# Side-chain preferences at a minibinder interface with a CHAD domain protein

The target is a CHAD domain-containing protein from Planctomycetia. Its binding site is mostly helical, with nonpolar residues set among charged ones, arginine in particular.

Target sequence: MRSSPVASTLALNPLKNPSYPARTHFGERPALEARIKACDEKLGAVRRKFALLGNHPRRADYAKLVFQLQGARDQFADAAYRMVREAGGLYHEDHERLEVAERAFSFILRRWDAVAP

Starting sequence of the 79-residue minibinder: SIDEFERRFRRLLEAFLDYARERGEPDYAEPAEIARAFLRVNLERARRGEVPPEEQFERFRAFLVILAGDPDARDLLAV

Co-folded model of the target and the binder:
């Protein structure tokens, strides 16, 4: 986590710009990789809990959630890497795709948190 | 055509919303809003010609299966 006092909320929120300016997409790569890493850390925690279930009566139900959480993470990472590769971020929908994929990941994680032992 | 493509996407969204409603999910409003948002951004990309329409459709179906939380939903979302 960064503790720099010089970072402004506006400078750190490119999504407030409906058409992210034609700046180099390299400036966004570290932030996107940090968001992917955050998803991977949460997914890793879920997978570790799942591995400890053994022959739980609801194991199949939990396996579906783990599979879907992995899928949502992969969708987010794909959107992020395509944005970097395609010189993306020029249009509002490029950033909105990342937000939508991240919302899906968070939604599935909440479902896991609500039902997992 | 783009019009037929859009109709196909909307039919898939409707199938997902029916699926979510029939399952009685306690918080189906959020996955519905997520699905609508994903449709909007995929249609904008299709209008710009950025990805092949069929690839976008299959990405949309896969995303909806993820939102449903049930891999078996893929068969119910076949349109």
């Amino acid at each position: 986590m960064r503790s720099s006092p010089v970072a402004s909320t506006l400078a750190l929120n490119p999504l407030k710009n409906p058409s992210y300016p034609a700046r180099t997409h390299f400036g966004e790569r570290p932030a996107l990789e940090a968001r992917i890493k955050a998803c991977d850390e949460k997914l890793g925690a879920v997978r570790r809990k799942f591995a400890l279930l053994g022959n739980h009566p609801r194991r199949a139900d939990y396996a579906k959630l783990v599979f879907q959480l992995q899928g949502a993470r992969d969708q987010f990472a794909d959107a992020a890497y395509r944005m970097v590769r395609e010189a993306g971020g020029l249009y509002h929908e490029d950033h909105e795709r990342l937000e939508v994929a991240e919302r899906a990941f968070s939604f599935i994680l909440r479902r896991w948190d609500a039902v997992a032992p | 055509s783009i019009d037929e493509f859009e109709r196909r996407f909307r039919r898939l969204l409707e199938a997902f919303l029916d699926y979510a409603r029939e399952r009685g999910e306690p918080d189906y409003a959020e996955p519905a809003e997520i699905a609508r948002a994903f449709l909007r951004v995929n249609l904008e990309r299709a209008r710009r010609g950025e990805v092949p329409p069929e690839e976008q459709f299959e990405r949309f179906r896969a995303f909806l299966v993820i939102l449903a939380g049930d891999p078996d939903a893929r068969d119910l979302l076949a349109v």

All structures and effects described here are computational predictions, not measurements. Every substitution is made in the binder, and each design is compared with the working design, the best one up to that point.

## The second helix and the loop before it

The first design changes glutamate 25 to aspartate and valine 41 to alanine, and is predicted to grip the target more tightly. Asp25 keeps the salt bridge to target Arg111. Ala41 still touches target Glu96 and Arg97 but leaves Glu93, which binder Arg45 now contacts. Neither substitution can be credited alone, and both are carried forward.

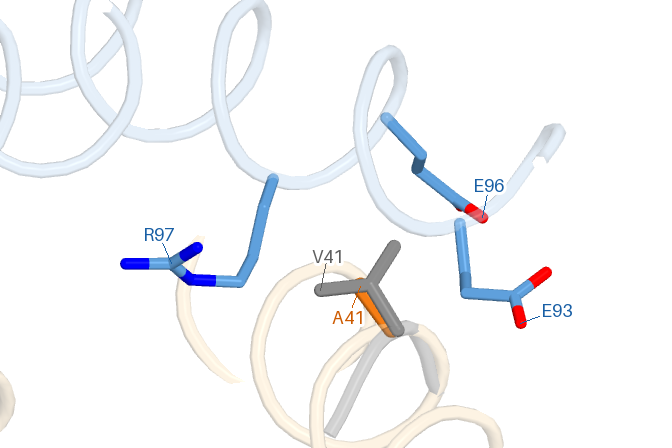
Valine 41 to alanine near target Glu93, Glu96 and Arg97, with the old side chain gray, the new one orange and target residues blue. Only one of the repeated predictions is pictured each time, with dashes for its possible hydrogen bonds; the text follows the consensus of the predictions, so the two can differ.

With glutamate 30 to phenylalanine and alanine 41 to valine, predicted binding strength seems lower than for the working design. Phe30 stays against target Phe107 but cannot form the glutamate's salt bridges to Arg103 and Arg110, a plausible cost. Val41 regains target Glu93, while binder Ile34 loses target Ala104 and Phe107.

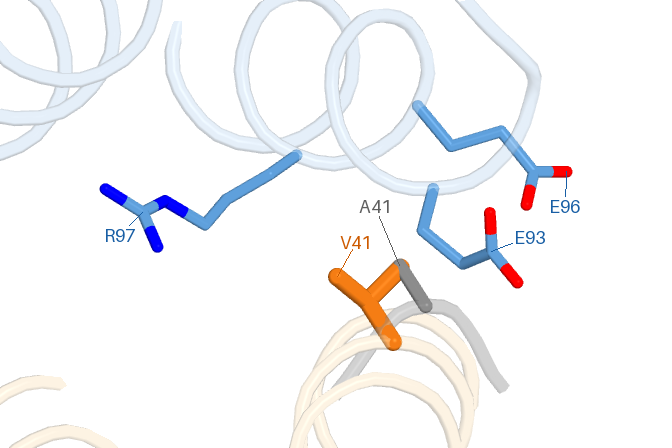
Alanine 41 to valine beside target Glu93, Glu96 and Arg97.

The phenylalanine 38 to methionine variant is expected to bind far better. The ring met only target Val100, whereas methionine also reaches Arg97 and Ala101. Its flexible, unbranched chain probably follows the helical surface more closely than a rigid ring can. Met38 joins the working design.

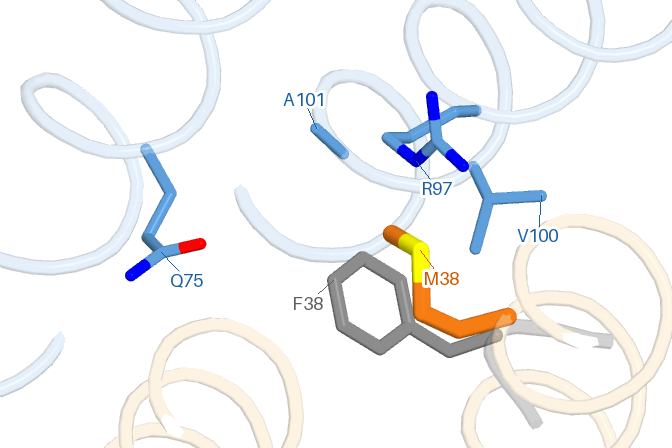
Phenylalanine 38 to methionine among target Gln75, Arg97, Val100 and Ala101.

## The margins of the interface

With arginine 40 to lysine and aspartate 70 to asparagine in place, modelled binding is about the same. The old side chains only graze the target, Arg40 at Glu96 and Asp70 at Lys64 and Phe67, and their replacements make no lasting contact. The working design stands.

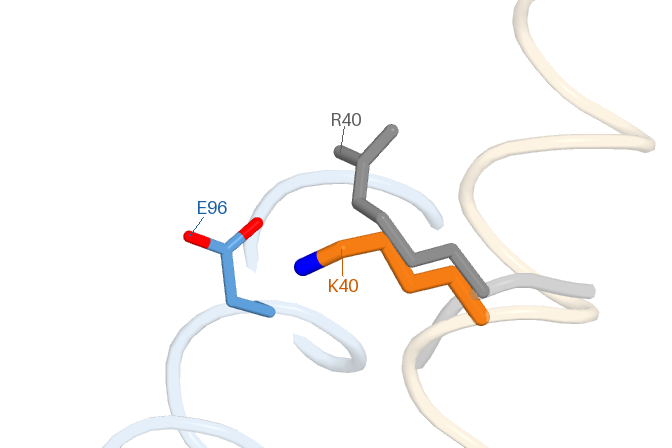
Arginine 40 to lysine near target Glu96.

The valine 51 to threonine form is predicted to hold the target just as tightly. Neither side chain at this loop position engages the target consistently, so the added hydroxyl has no evident partner there. Val51 stays.

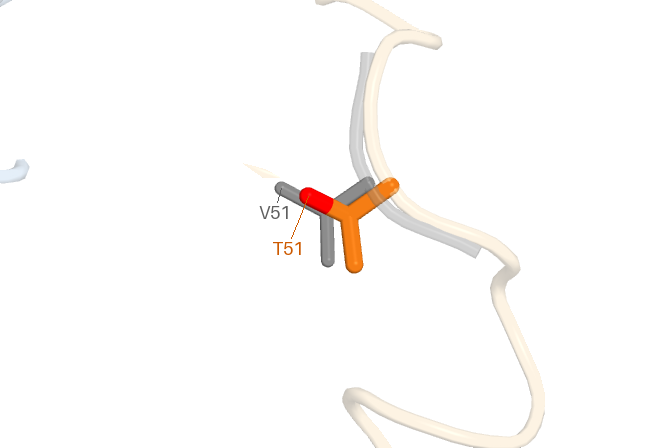
Valine 51 to threonine, with no target residue close enough to be drawn.

For arginine 48 to isoleucine with alanine 62 to histidine, computed binding strength seems level with the working design. Ile48 retains contact with target Tyr91 and replaces the Glu93 salt bridge with simple packing, suggesting that this charge pair is dispensable. His62, like alanine, only brushes target Gln75. Neither is kept.

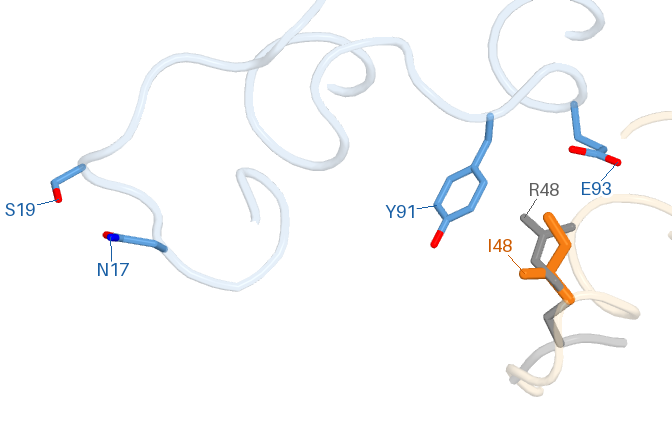
Arginine 48 to isoleucine near target Tyr91 and Glu93.

Glutamate 50 to valine with alanine 62 to leucine gives a variant that probably binds about equally, according to the prediction. Position 50 has no stable target contact in either form, and Leu62 remains at the fringe of target Gln75. The added nonpolar surface apparently finds little to cover, and is not adopted.

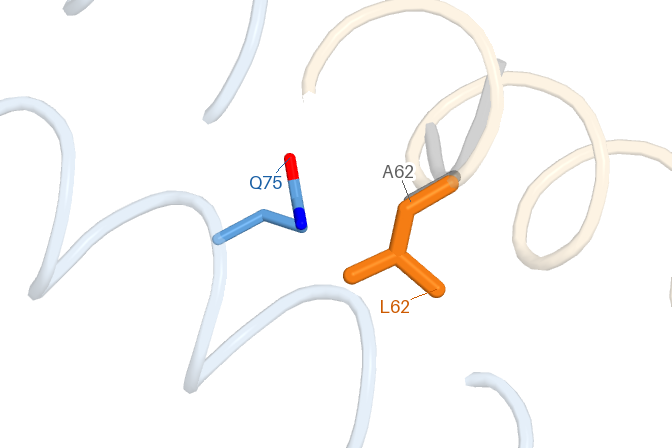
Alanine 62 to leucine near target Gln75.

With aspartate 70 to serine, predicted binding is again essentially unchanged. Serine gives up the faint contact with target Lys64 and Phe67, which seems to contribute little. The bridge from binder Glu30 to target Arg110 also lapses, without apparent penalty. Asp70 stays.

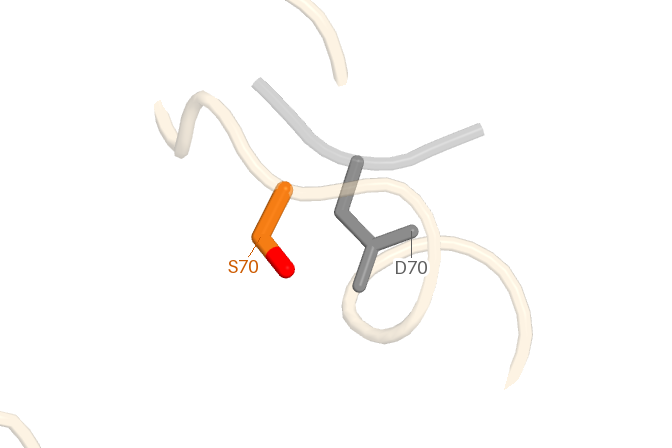
Aspartate 70 to serine, with no target residue near enough to appear.

## The middle of the second helix and its surroundings

Alanine 41 to valine, now made alone, leaves the modelled grip as tight as before. Both residues lie against target Glu96 and Arg97, although binder Met38 loses target Ala101. This tolerance points toward position 30 as the source of the earlier decline with Phe30 and Val41, though that design lacked Met38. Ala41 is retained.

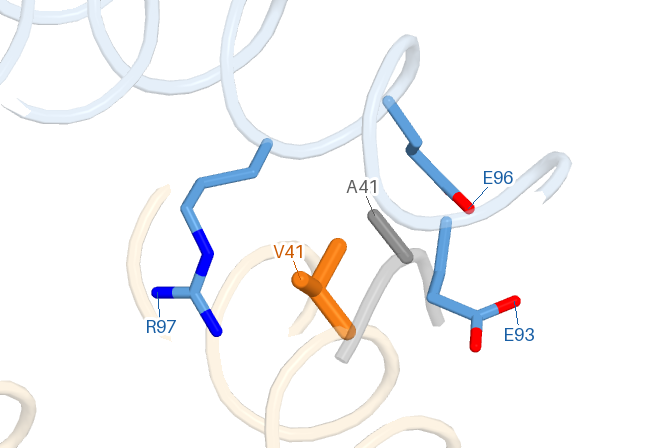
Alanine 41 to valine against target Glu93, Glu96 and Arg97.

Predicted binding strength for glycine 69 to asparagine matches that of the working design. Glycine skims target Lys64, Phe67 and Gln68, while asparagine settles against Gln68. Binder Ile66 loses its packing on that same glutamine, and binder Pro71 leaves target Phe67, so gains and losses may cancel. Gly69 stays.

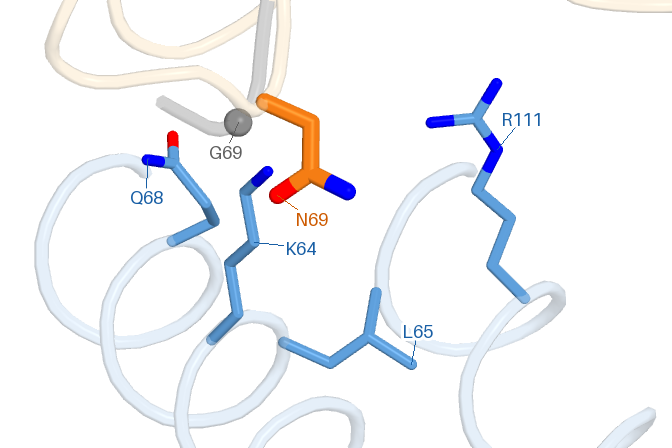
Glycine 69 to asparagine near target Lys64, Leu65 and Gln68.

The variant combining alanine 41 to aspartate with glutamate 50 to lysine is expected to bind worse. Asp41 gains a salt bridge to target Arg97 but loses contact with Glu96, and position 50 remains unengaged. A carboxylate near target Glu93 and Glu96 may cost more than the bridge returns, although the charge reversal at 50 could also contribute.

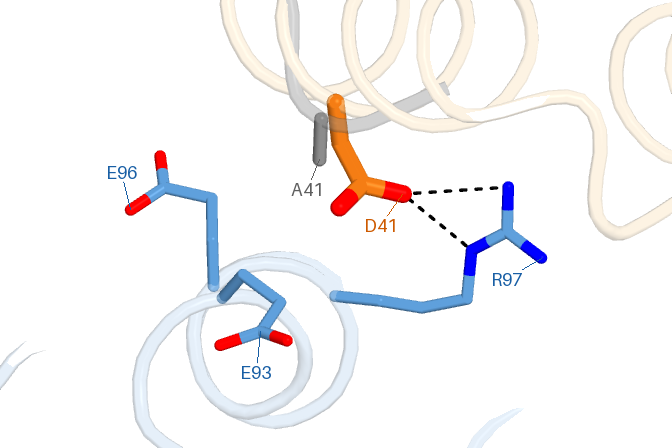
Alanine 41 to aspartate beside target Glu93, Glu96 and Arg97.

With alanine 37 to valine and glutamine 56 to histidine, computed binding is stronger. Val37 presents a larger nonpolar group to target Val100, which alanine already touched. His56, on the third helix, forms a hydrogen bond with target Arg97, which glutamine scarcely reached. Either could explain the gain, and both enter the working design.

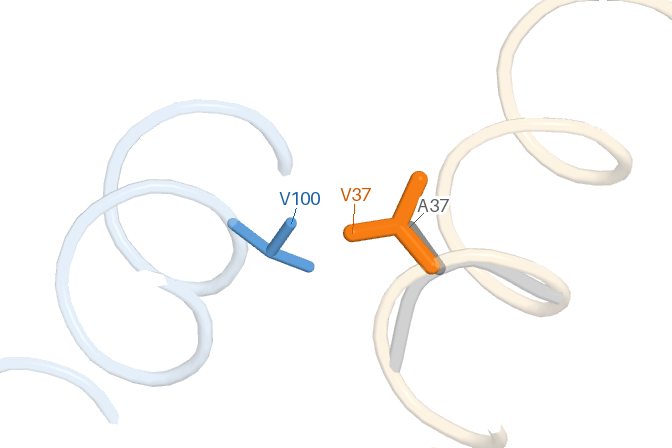
Alanine 37 to valine against target Val100.

## Along the second and third helices

The form carrying glutamate 44 to aspartate and isoleucine 66 to leucine is predicted to grip equally tightly. The shorter Asp44 still touches target Glu93 but eases the crowding of negative charge with Glu93 and Glu96. Leu66 preserves the backbone hydrogen bond to target Gln68 and packing against Gly71 and Ala72, while trading Phe67 for Gln75. Neither is adopted.

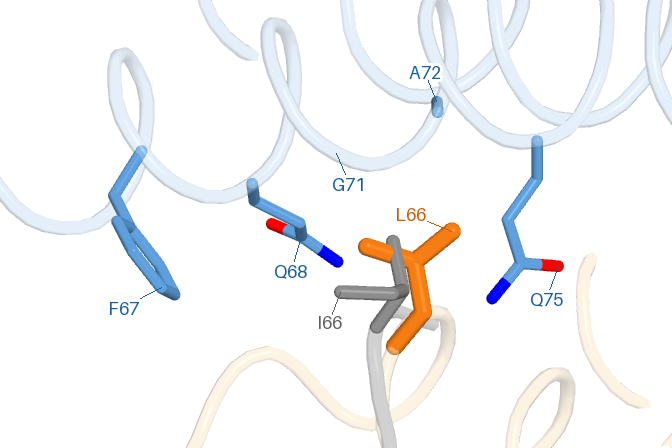
Isoleucine 66 to leucine among target Phe67, Gln68, Gly71, Ala72 and Gln75.

For aspartate 27 to isoleucine with arginine 40 to histidine, modelled binding strength seems lower. Position 27 shifts from target Phe107 to Arg111, placing a hydrocarbon beside a positive charge. His40 hardly reaches target Glu96, with which Arg40 forms a salt bridge in the current working design. Either change could be responsible.

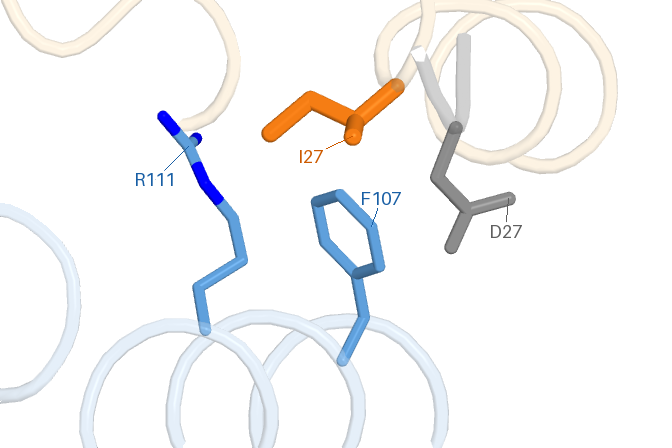
Aspartate 27 to isoleucine near target Phe107 and Arg111.

The variant with glutamate 30 to asparagine and alanine 41 to leucine is predicted to bind far worse. Neutral Asn30 keeps target Phe107 but forfeits the bridges to Arg103 and Arg110. Leu41 extends from target Arg97 to Glu93 and Glu96, while binder Arg45 loses target Tyr91 and Asp94, and binder Ile34 loses target Phe107. Lost charge pairing and excess bulk may both contribute.

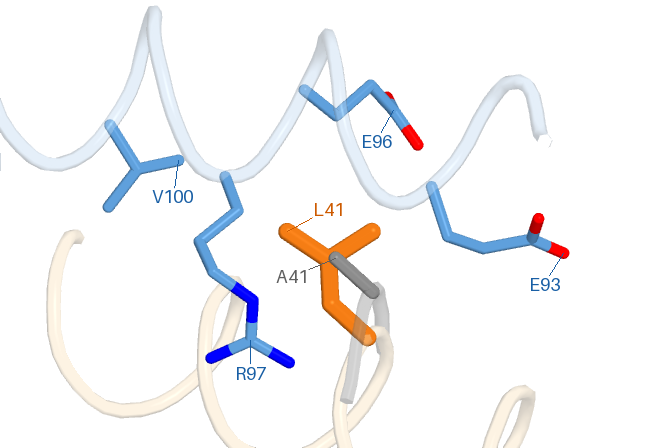
Alanine 41 to leucine among target Glu93, Glu96, Arg97 and Val100.

With phenylalanine 63 to histidine, expected binding is weaker. Histidine stays against target Gln75 and adds a hydrogen bond to it, but no longer reaches Ala104. Binder Met38 also loses target Arg97. The new bond apparently fails to compensate for the packing of the larger, nonpolar ring.

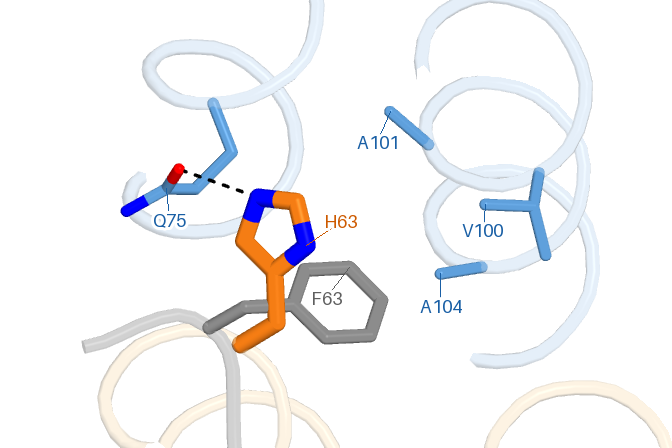
Phenylalanine 63 to histidine among target Gln75, Val100, Ala101 and Ala104.

## The interface as a whole

The best design carries Asp25, Val37, Met38, Ala41 and His56. It is predicted to bind far better than the starting design, and its interface is modelled with confidence.

Final sequence: SIDEFERRFRRLLEAFLDYARERGDPDYAEPAEIARVMLRANLERARRGEVPPEEHFERFRAFLVILAGDPDARDLLAV

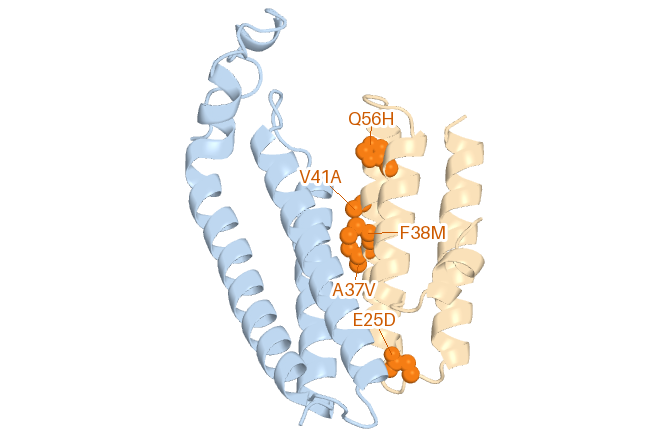
The final complex, with the target pale blue, the binder pale orange and side chains that differ from the start as orange spheres.

The predictions favor nonpolar packing over target Val100, Ala101, Ala104 and Phe107. Methionine at binder position 38 and phenylalanine at 63 have the most direct support, each from a single substitution. Ile34 and Val37 extend this surface, and isoleucine or leucine at 66 covers target Gly71 and Ala72.

Around this core, the favored designs offer acidic residues at 25 and 30 to target Arg111, Arg103 and Arg110, Arg40 to target Glu96, and His56 to target Arg97, although none of these is tested in isolation. Position 41 accepts alanine or valine, and the substitutions tried at 48, 51, 62, 69 and 70 make little apparent difference.

The predictions argue against histidine at 63 and, less certainly because the changes come in pairs, against removing the charge at 30, placing aspartate or leucine at 41, or combining Ile27 with His40.